# Mutations in a nanobody designed against IscX

The target was the Fe-S cluster assembly protein IscX from Thiofilum.

Target sequence: MGLKCRDKQDIAIELDEAHPELNPASIKNAQLRSLVLELDDFEDEPEKLTDKALEAIRKVWLDERGML

Starting nanobody sequence: QVQLQESGGGLVQAGGSLRLSCAASGRNIKNDTMGWYRQAPGKERELVATISGRGSTNYADSVRGRFTIARDNAKNTVYLQMNSLNPEDTAVYYCNAAQRVSKTGKVYQYWGQGTQVTVSS

Computed backbone of the complex, before any changes:
């Protein structure tokens, strides 16, 4: 039921809904990791949020926001 | 901030045509189900047409065959072509974007401010 690290599209939707004022391009990976872990529906191992995974999430979030 | 801006409404004679546009900003609509709804004075808002992210369409019976919904994702815009208009089509037309979270089934919706369509005899 919960979001796993591989659910990039769903994570991006939830990030955009939770943080409409944040610019995905300007958020550092440490902050982005915290934002993903804080999502109510995120249910995966924190160690799977590697820099590579976070960059993939950022890219999808930018796409959802229309900034790619 | 997500905004949906409708345009193309106005006054038209019965039998005429109008094309409504809904331009989205602040969000990429390519994966959304986009829709047109309408509300006539004294009536409930009703569904007119939807188009899914994959292009599947659905129409209210009252408009089927006369109205066509289409999307242009490159312009982040959805359209409603309205042909063979009659006075009963008179209403405010609203654009809607519905975004579904696949894993959880949550749906987030966004609405435009509406555009008036008036069909005279």
């Amino acid at each position: 039921m919960g979001l796993k690290c591989r659910d990039k599209q769903d994570i991006a939707i939830e990030l955009d809904e939770a943080h409409p004022e944040l610019n995905p391009a300007s958020i550092k990976n440490a902050q982005l990791r915290s934002l993903v872990l804080e999502l109510d529906d995120f249910e995966d191992e924190p160690e799977k949020l590697t820099d590579k995974a976070l960059e993939a999430i950022r890219k999808v979030w930018l796409d959802e926001r229309g900034m790619l | 901030q997500v905004q949906l801006q409708e345009s193309g409404g106005g006054l038209v004679q019965a039998g005429g045509s109008l094309r409504l546009s809904c331009a989205a900003s602040g969000r990429n609509i390519k994966n959304d189900t986009m829709g047109w709804y309408r509300q006539a004075p004294g009536k409930e808002r009703e569904l007119v047409a939807t188009i899914s992210g994959r292009g599947s369409t659905n129409y209210a019976d009252s408009v089927r065959g006369r109205f066509t919904i289409a999307r242009d994702n490159a312009k982040n815009t959805v359209y409603l072509q309205m042909n063979s208009l009659n006075p009963e089509d008179t209403a405010v037309y609203y654009c809607n974007a519905a975004q579904r979270v696949s894993k959880t089934g949550k749906v987030y919706q966004y609405w435009g401010q509406g555009t008036q369509v008036t069909v005279s005899s």

All structures were predicted, and every outcome was inferred from them rather than measured.

## Thr104Ile

The CDR3 mutant Thr104Ile ranked lower than the starting nanobody, which remained the current lead. Thr104 had rested against target Asp41. Isoleucine kept that contact and also reached target Leu3 and Glu14, so more contact did not make a better design. One possible cost was placing a wholly nonpolar side chain beside acidic groups.

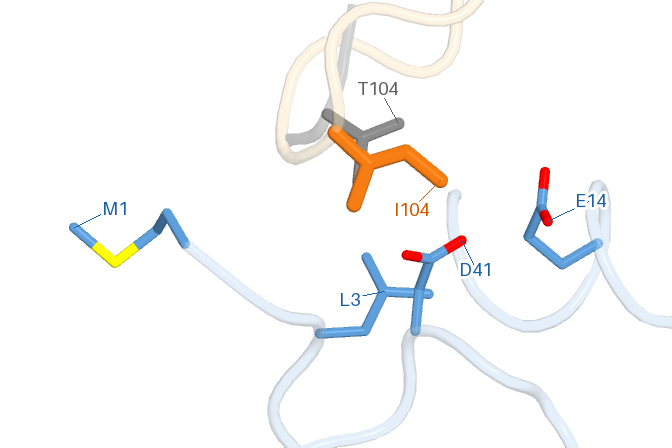
Thr104Ile near target Leu3, Glu14 and Asp41, with the old side chain in gray, the new one in orange and target residues in blue. These views use one predicted model apiece and draw its polar contacts as dashes; a bond that most other predictions lack is treated as absent in the text.

## Lys103Phe

Lys103Phe, in CDR3, ranked far lower than the current lead. The lysine had lain against target Met1 and Leu3, formed a salt bridge with Asp7 and hydrogen-bonded through its backbone to Asp10. With phenylalanine, no reliable complex was predicted, suggesting that hydrophobic bulk could not replace the charge pairing.

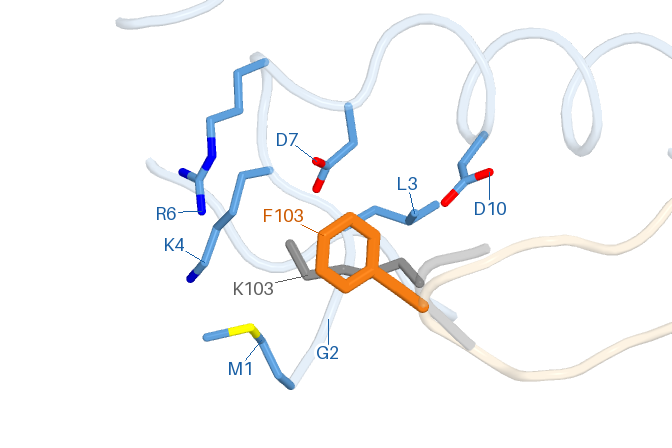
Lys103Phe beside target Met1, Leu3, Asp7 and Asp10.

## Lys106Tyr

A far lower rank also followed Lys106Tyr. This CDR3 lysine had formed salt bridges with target Glu14 and Asp41, whereas the mutant could not be placed on the target with confidence. A neutral tyrosine probably left the charge of these neighboring carboxylates uncompensated.

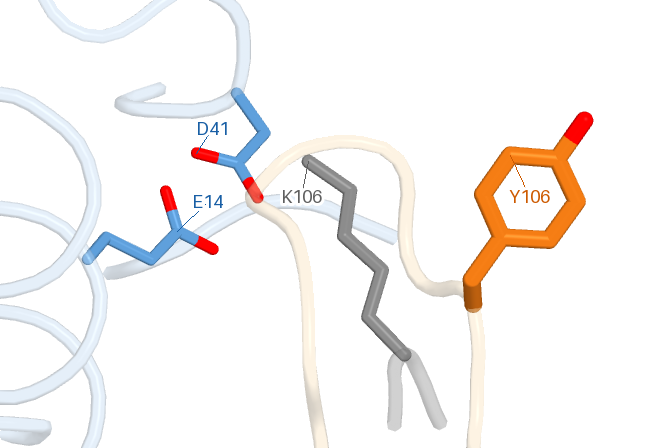
Lys106Tyr with target Glu14 and Asp41.

## Val101Arg

Val101Arg ranked far below the current lead. In CDR3, the valine had sat against target Asp10 and Ile13, and the arginine mutant had no dependable binding geometry. Although a positive charge might seem suited to this acidic helix, arginine was probably too long for the space.

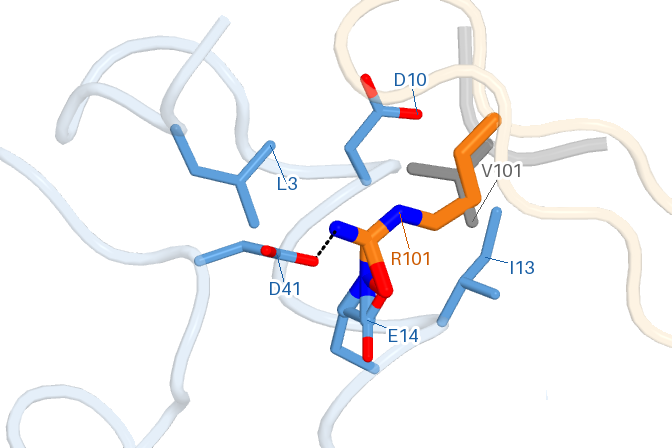
Val101Arg among target Leu3, Asp10, Ile13, Glu14 and Asp41.

## Arg100Asn

Arg100Asn left the rank essentially unchanged and was not retained. The CDR3 arginine had only grazed target Ile13, and asparagine made similarly marginal contact with Asp10 and Ile13. A positive charge so little engaged with the target appeared dispensable.

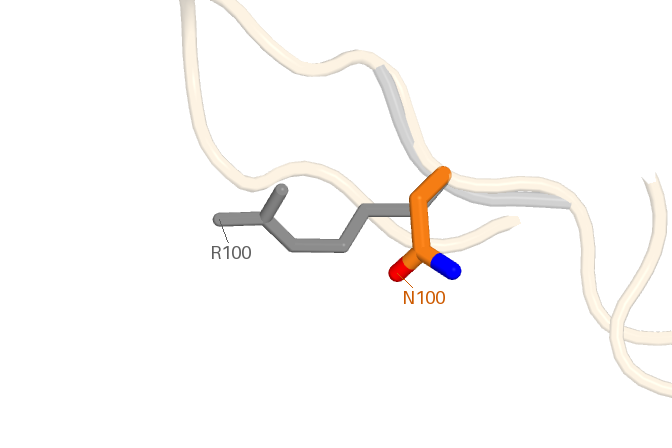
Arg100Asn, with no target residue near enough to be drawn.

## Tyr108Glu

The Tyr108Glu mutant fell far lower in rank. The CDR3 tyrosine had lain across target Ile13, Glu14 and Glu17, with a hydrogen bond to Glu14. The mutant's position on the target was uncertain. Glutamate removed the broad ring and probably added repulsion from the target glutamates.

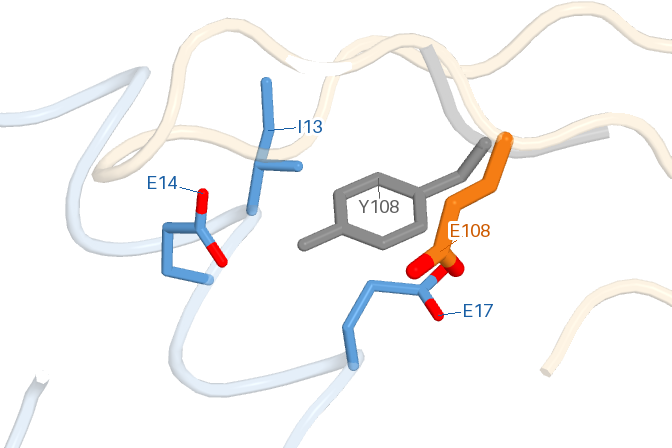
Tyr108Glu superimposed on the earlier design's pose, with target Ile13, Glu14 and Glu17.

## Val101Leu

Val101Leu ranked lower than the current lead. Leucine preserved the valine's contacts with target Asp10 and Ile13 and added Glu14, while binder Lys103 and Thr104 gained packing against target Asp7 and Leu3, respectively. These gains did not explain the decline, although the result agreed with Val101Arg in suggesting limited room.

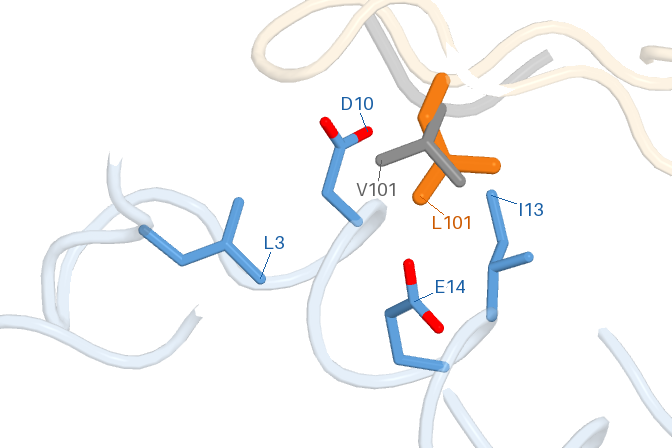
Val101Leu beside target Leu3, Asp10, Ile13 and Glu14.

## Thr104Asp

With Thr104Asp, the nanobody ranked far lower. Threonine had touched target Asp41, and no trustworthy arrangement of the complex emerged for aspartate. The mutation would have put a carboxylate near target Asp41 and Glu14, making charge repulsion a plausible cause.

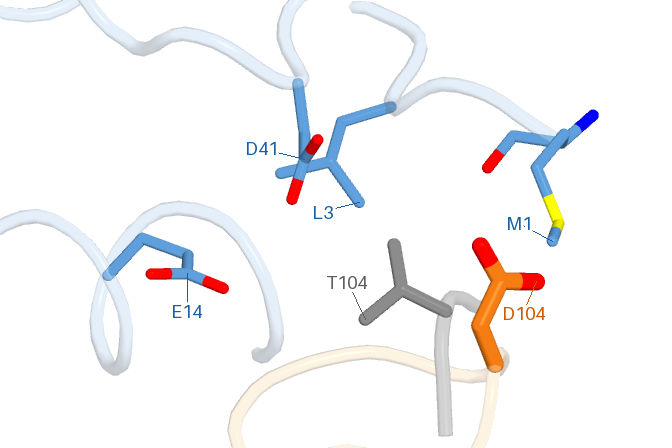
Thr104Asp overlaid on the earlier design's pose, with target Met1, Leu3, Glu14 and Asp41.

## Asn28Gln

Asn28Gln, in CDR1, ranked higher and became the current lead. Asparagine had hydrogen-bonded to the side chain and backbone of target Asp63 and packed against Glu64. Glutamine gave up these contacts, kept a backbone-to-backbone hydrogen bond with Glu64 and reached Gly66.

Elsewhere, binder Gln1 gained contacts with target Asp16 and Pro20, and binder Lys103 bonded to the backbone of target Gly2. Binder Arg27 lost its salt bridge to target Glu64. The benefit may therefore have come from a small resettling of the whole interface.

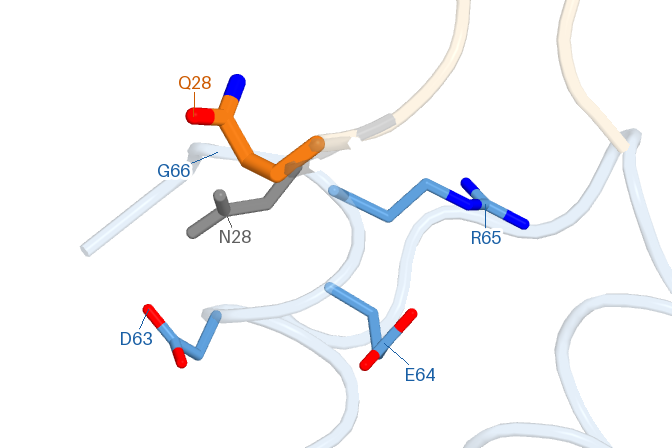
Asn28Gln alongside target Asp63, Glu64, Arg65 and Gly66.

## Thr104Ser

Thr104Ser ranked far lower than the current lead, which now carried Gln28. Serine made no persistent target contact where threonine had met Asp41, and binder Lys103 lost its packing against target Asp7. Because serine keeps the hydroxyl but lacks the methyl group, the branched shape of threonine probably mattered. This would also fit the milder decline with branched isoleucine.

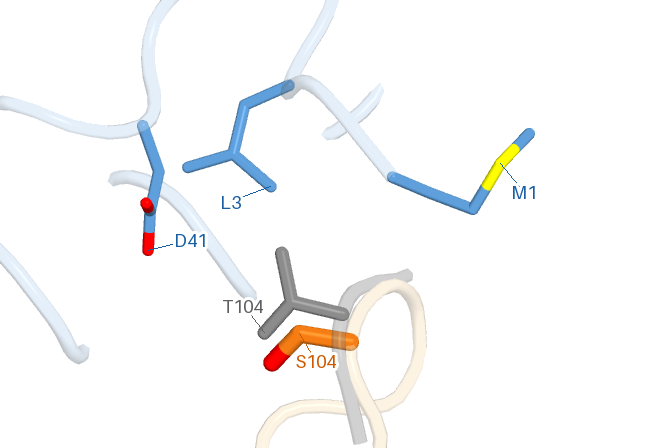
Thr104Ser near target Met1, Leu3 and Asp41.

## Gln99Arg

The CDR3 mutation Gln99Arg moved the design higher in rank and was carried forward with Gln28. Glutamine had touched target Ile13 and hydrogen-bonded to Glu64. Arginine kept the Ile13 contact, packed against Asp16 and formed salt bridges with Asp16, Glu17 and Glu64. Its long, positively charged side chain apparently suited this acidic cluster, outweighing losses that included the backbone hydrogen bond from binder Gln1 to target Asp16.

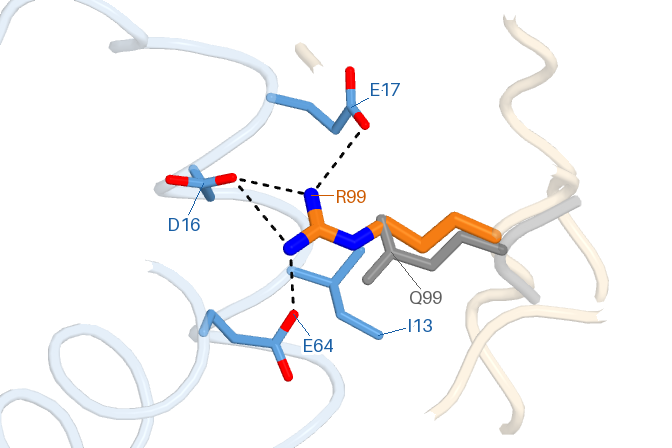
Gln99Arg among target Ile13, Asp16, Glu17 and Glu64.

## Lys103Tyr

Lys103Tyr placed far lower than the current lead. Tyrosine retained the backbone hydrogen bond to target Asp10, touched Met1 and Gly2, and bonded to the backbone of Met1 instead of Gly2. The Asp7 salt bridge and Leu3 contact disappeared. As with phenylalanine, losing the charge was a likely cause, even though the lysine had sat close to the similarly charged target Arg6.

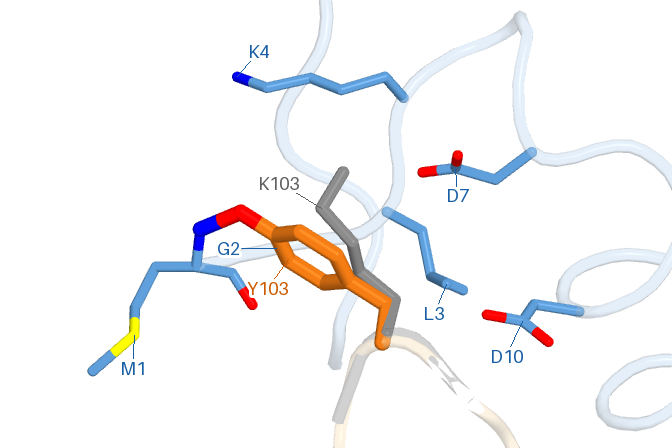
Lys103Tyr with target Met1, Gly2, Leu3, Asp7 and Asp10.

## Tyr108Ala

Tyr108Ala also ranked far lower. Without the ring that had covered target Ile13, Glu14 and Glu17 and the hydroxyl that had bonded to Glu14, the prediction settled on no reliable complex. Alanine adds no charge, so repulsion was probably not the only problem in Tyr108Glu. The tyrosine itself appeared important.

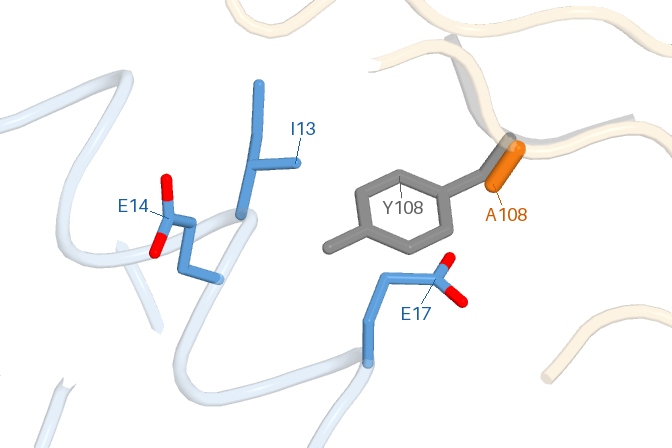
Tyr108Ala beside target Ile13, Glu14 and Glu17.

## Gln28Pro

Gln28Pro ranked higher, giving a current lead with Pro28 and Arg99. Glutamine had contacted target Glu64 and Gly66, whereas proline lay against Arg65 and Gly66 and dropped the backbone hydrogen bond to Glu64. Binder Thr104 gained contact with target Leu3, and binder Val101 lost contact with target Ile13. Proline restricts the backbone and may have favored a suitable CDR1 shape, but the contacts alone did not establish a cause.

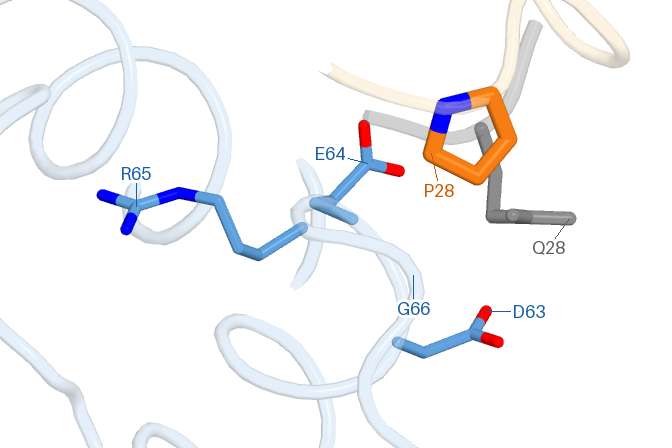
Gln28Pro near target Asp63, Glu64, Arg65 and Gly66.

## Val101Phe

The rank was far lower for Val101Phe. Phenylalanine added target Ile13 to the valine's contacts with Asp10 and Glu14, and binder Ser102 and Lys103 made further contacts with target Asp10. However, Lys103 lost its hold on target Met1, Gly2 and Leu3. The bulky ring probably shifted CDR3 away from the start of the target chain.

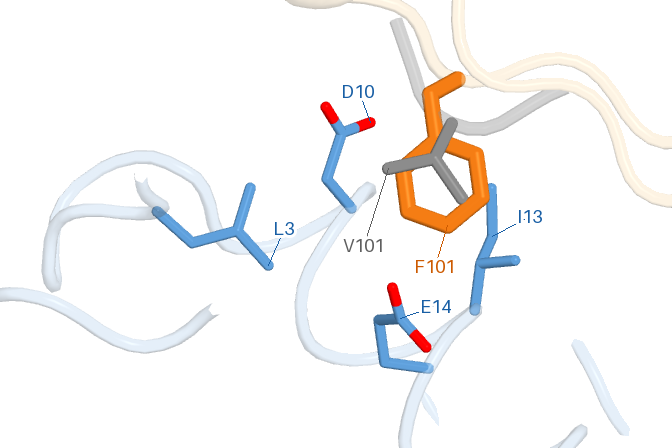
Val101Phe with target Leu3, Asp10, Ile13 and Glu14.

## Asn31Asp

Asn31Asp, in CDR1, ranked lower than the current lead. Asparagine had hydrogen-bonded to target Glu64, and aspartate instead put a negative charge beside it. Binder Arg99 also lost packing against target Asp16 and Glu17, although binder Val101 and Tyr108 gained contact with target Ile13. Since side-chain size hardly changed, trading a hydrogen bond for repulsion was the likely cost.

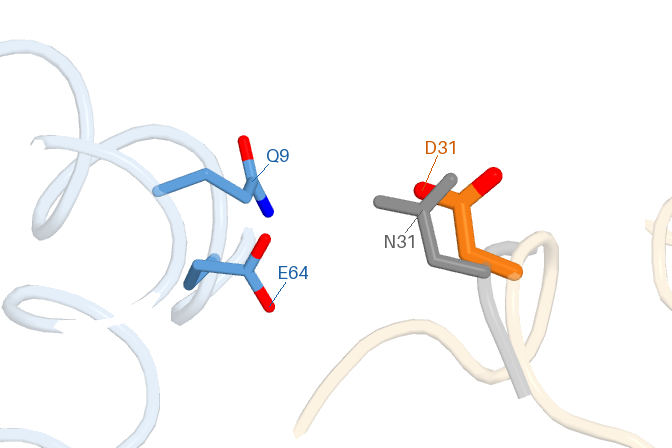
Asn31Asp beside target Gln9 and Glu64.

## Ser102Arg

Ser102Arg ranked about level with the current lead and was not adopted. Both residues at this CDR3 position hydrogen-bonded to target Asp10 through the backbone, and arginine formed no salt bridge. Binder Gln1 gained a backbone hydrogen bond to target Glu17 without evident benefit. Reliance on the main chain probably explained the tolerance at position 102.

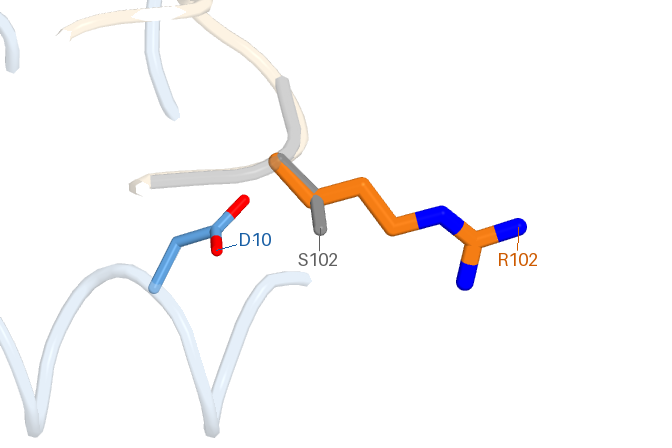
Ser102Arg with target Asp10.

## Pro28Ser

Pro28Ser made no appreciable difference to the rank, and proline was kept. Serine exchanged the contacts with target Arg65 and Gly66 for a restored backbone hydrogen bond to Glu64. Binder Arg27 took up contact with target Arg65, while binder Thr104 lost target Leu3. CDR1 thus seemed to have comparable ways of meeting this segment, and proline's rigidity was not required.

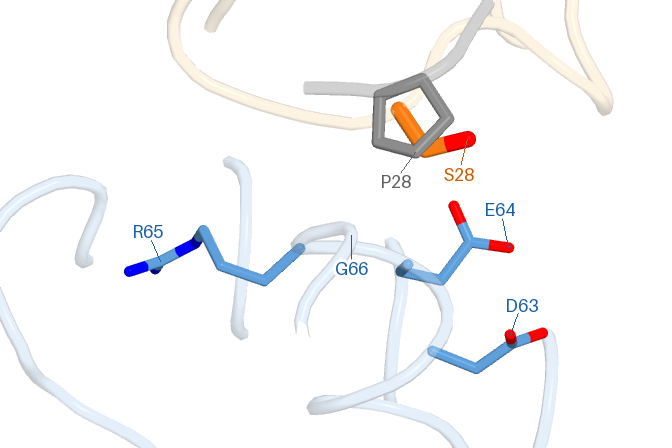
Pro28Ser alongside target Asp63, Glu64, Arg65 and Gly66.

## Asn28Pro+Gln99Arg

The best design overall carried Asn28Pro+Gln99Arg, with position 28 reached by way of glutamine. It ranked far higher than the starting nanobody, and its interface was predicted with confidence.

Final sequence: QVQLQESGGGLVQAGGSLRLSCAASGRPIKNDTMGWYRQAPGKERELVATISGRGSTNYADSVRGRFTIARDNAKNTVYLQMNSLNPEDTAVYYCNAARRVSKTGKVYQYWGQGTQVTVSS

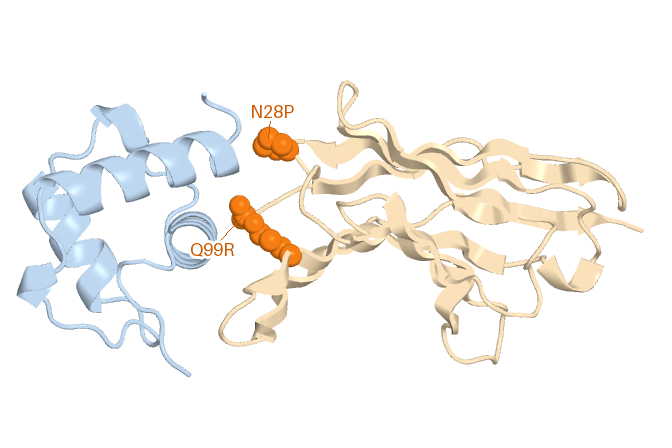
The whole final complex, with the target in pale blue, the binder in pale orange and the Asn28Pro+Gln99Arg side chains as orange spheres.

The predictions favored a binder that met this acidic surface with well-placed positive charges. Binder Arg99 paired with target Asp16, Glu17 and Glu64, Lys103 with target Asp7, and Lys106 with target Glu14 and Asp41. Binder Lys30 also paired with target Asp63, and Tyr110 hydrogen-bonded to target Glu17, though neither was varied. Arginine offered no evident advantage at binder positions 100 and 102, where it had no salt-bridge partner.

Around these charges, the favored binder residues were a compact valine at 101, a branched, polar threonine at 104, a tyrosine at 108 lying along the target helix, and a neutral, hydrogen-bonding asparagine at 31. Proline and serine served about equally at 28. The predictions argued against larger side chains at 101, aromatic replacements for Lys103 or Lys106, trimming Thr104 or Tyr108, and acidic residues at 31, 104 or 108, next to the target's own carboxylates.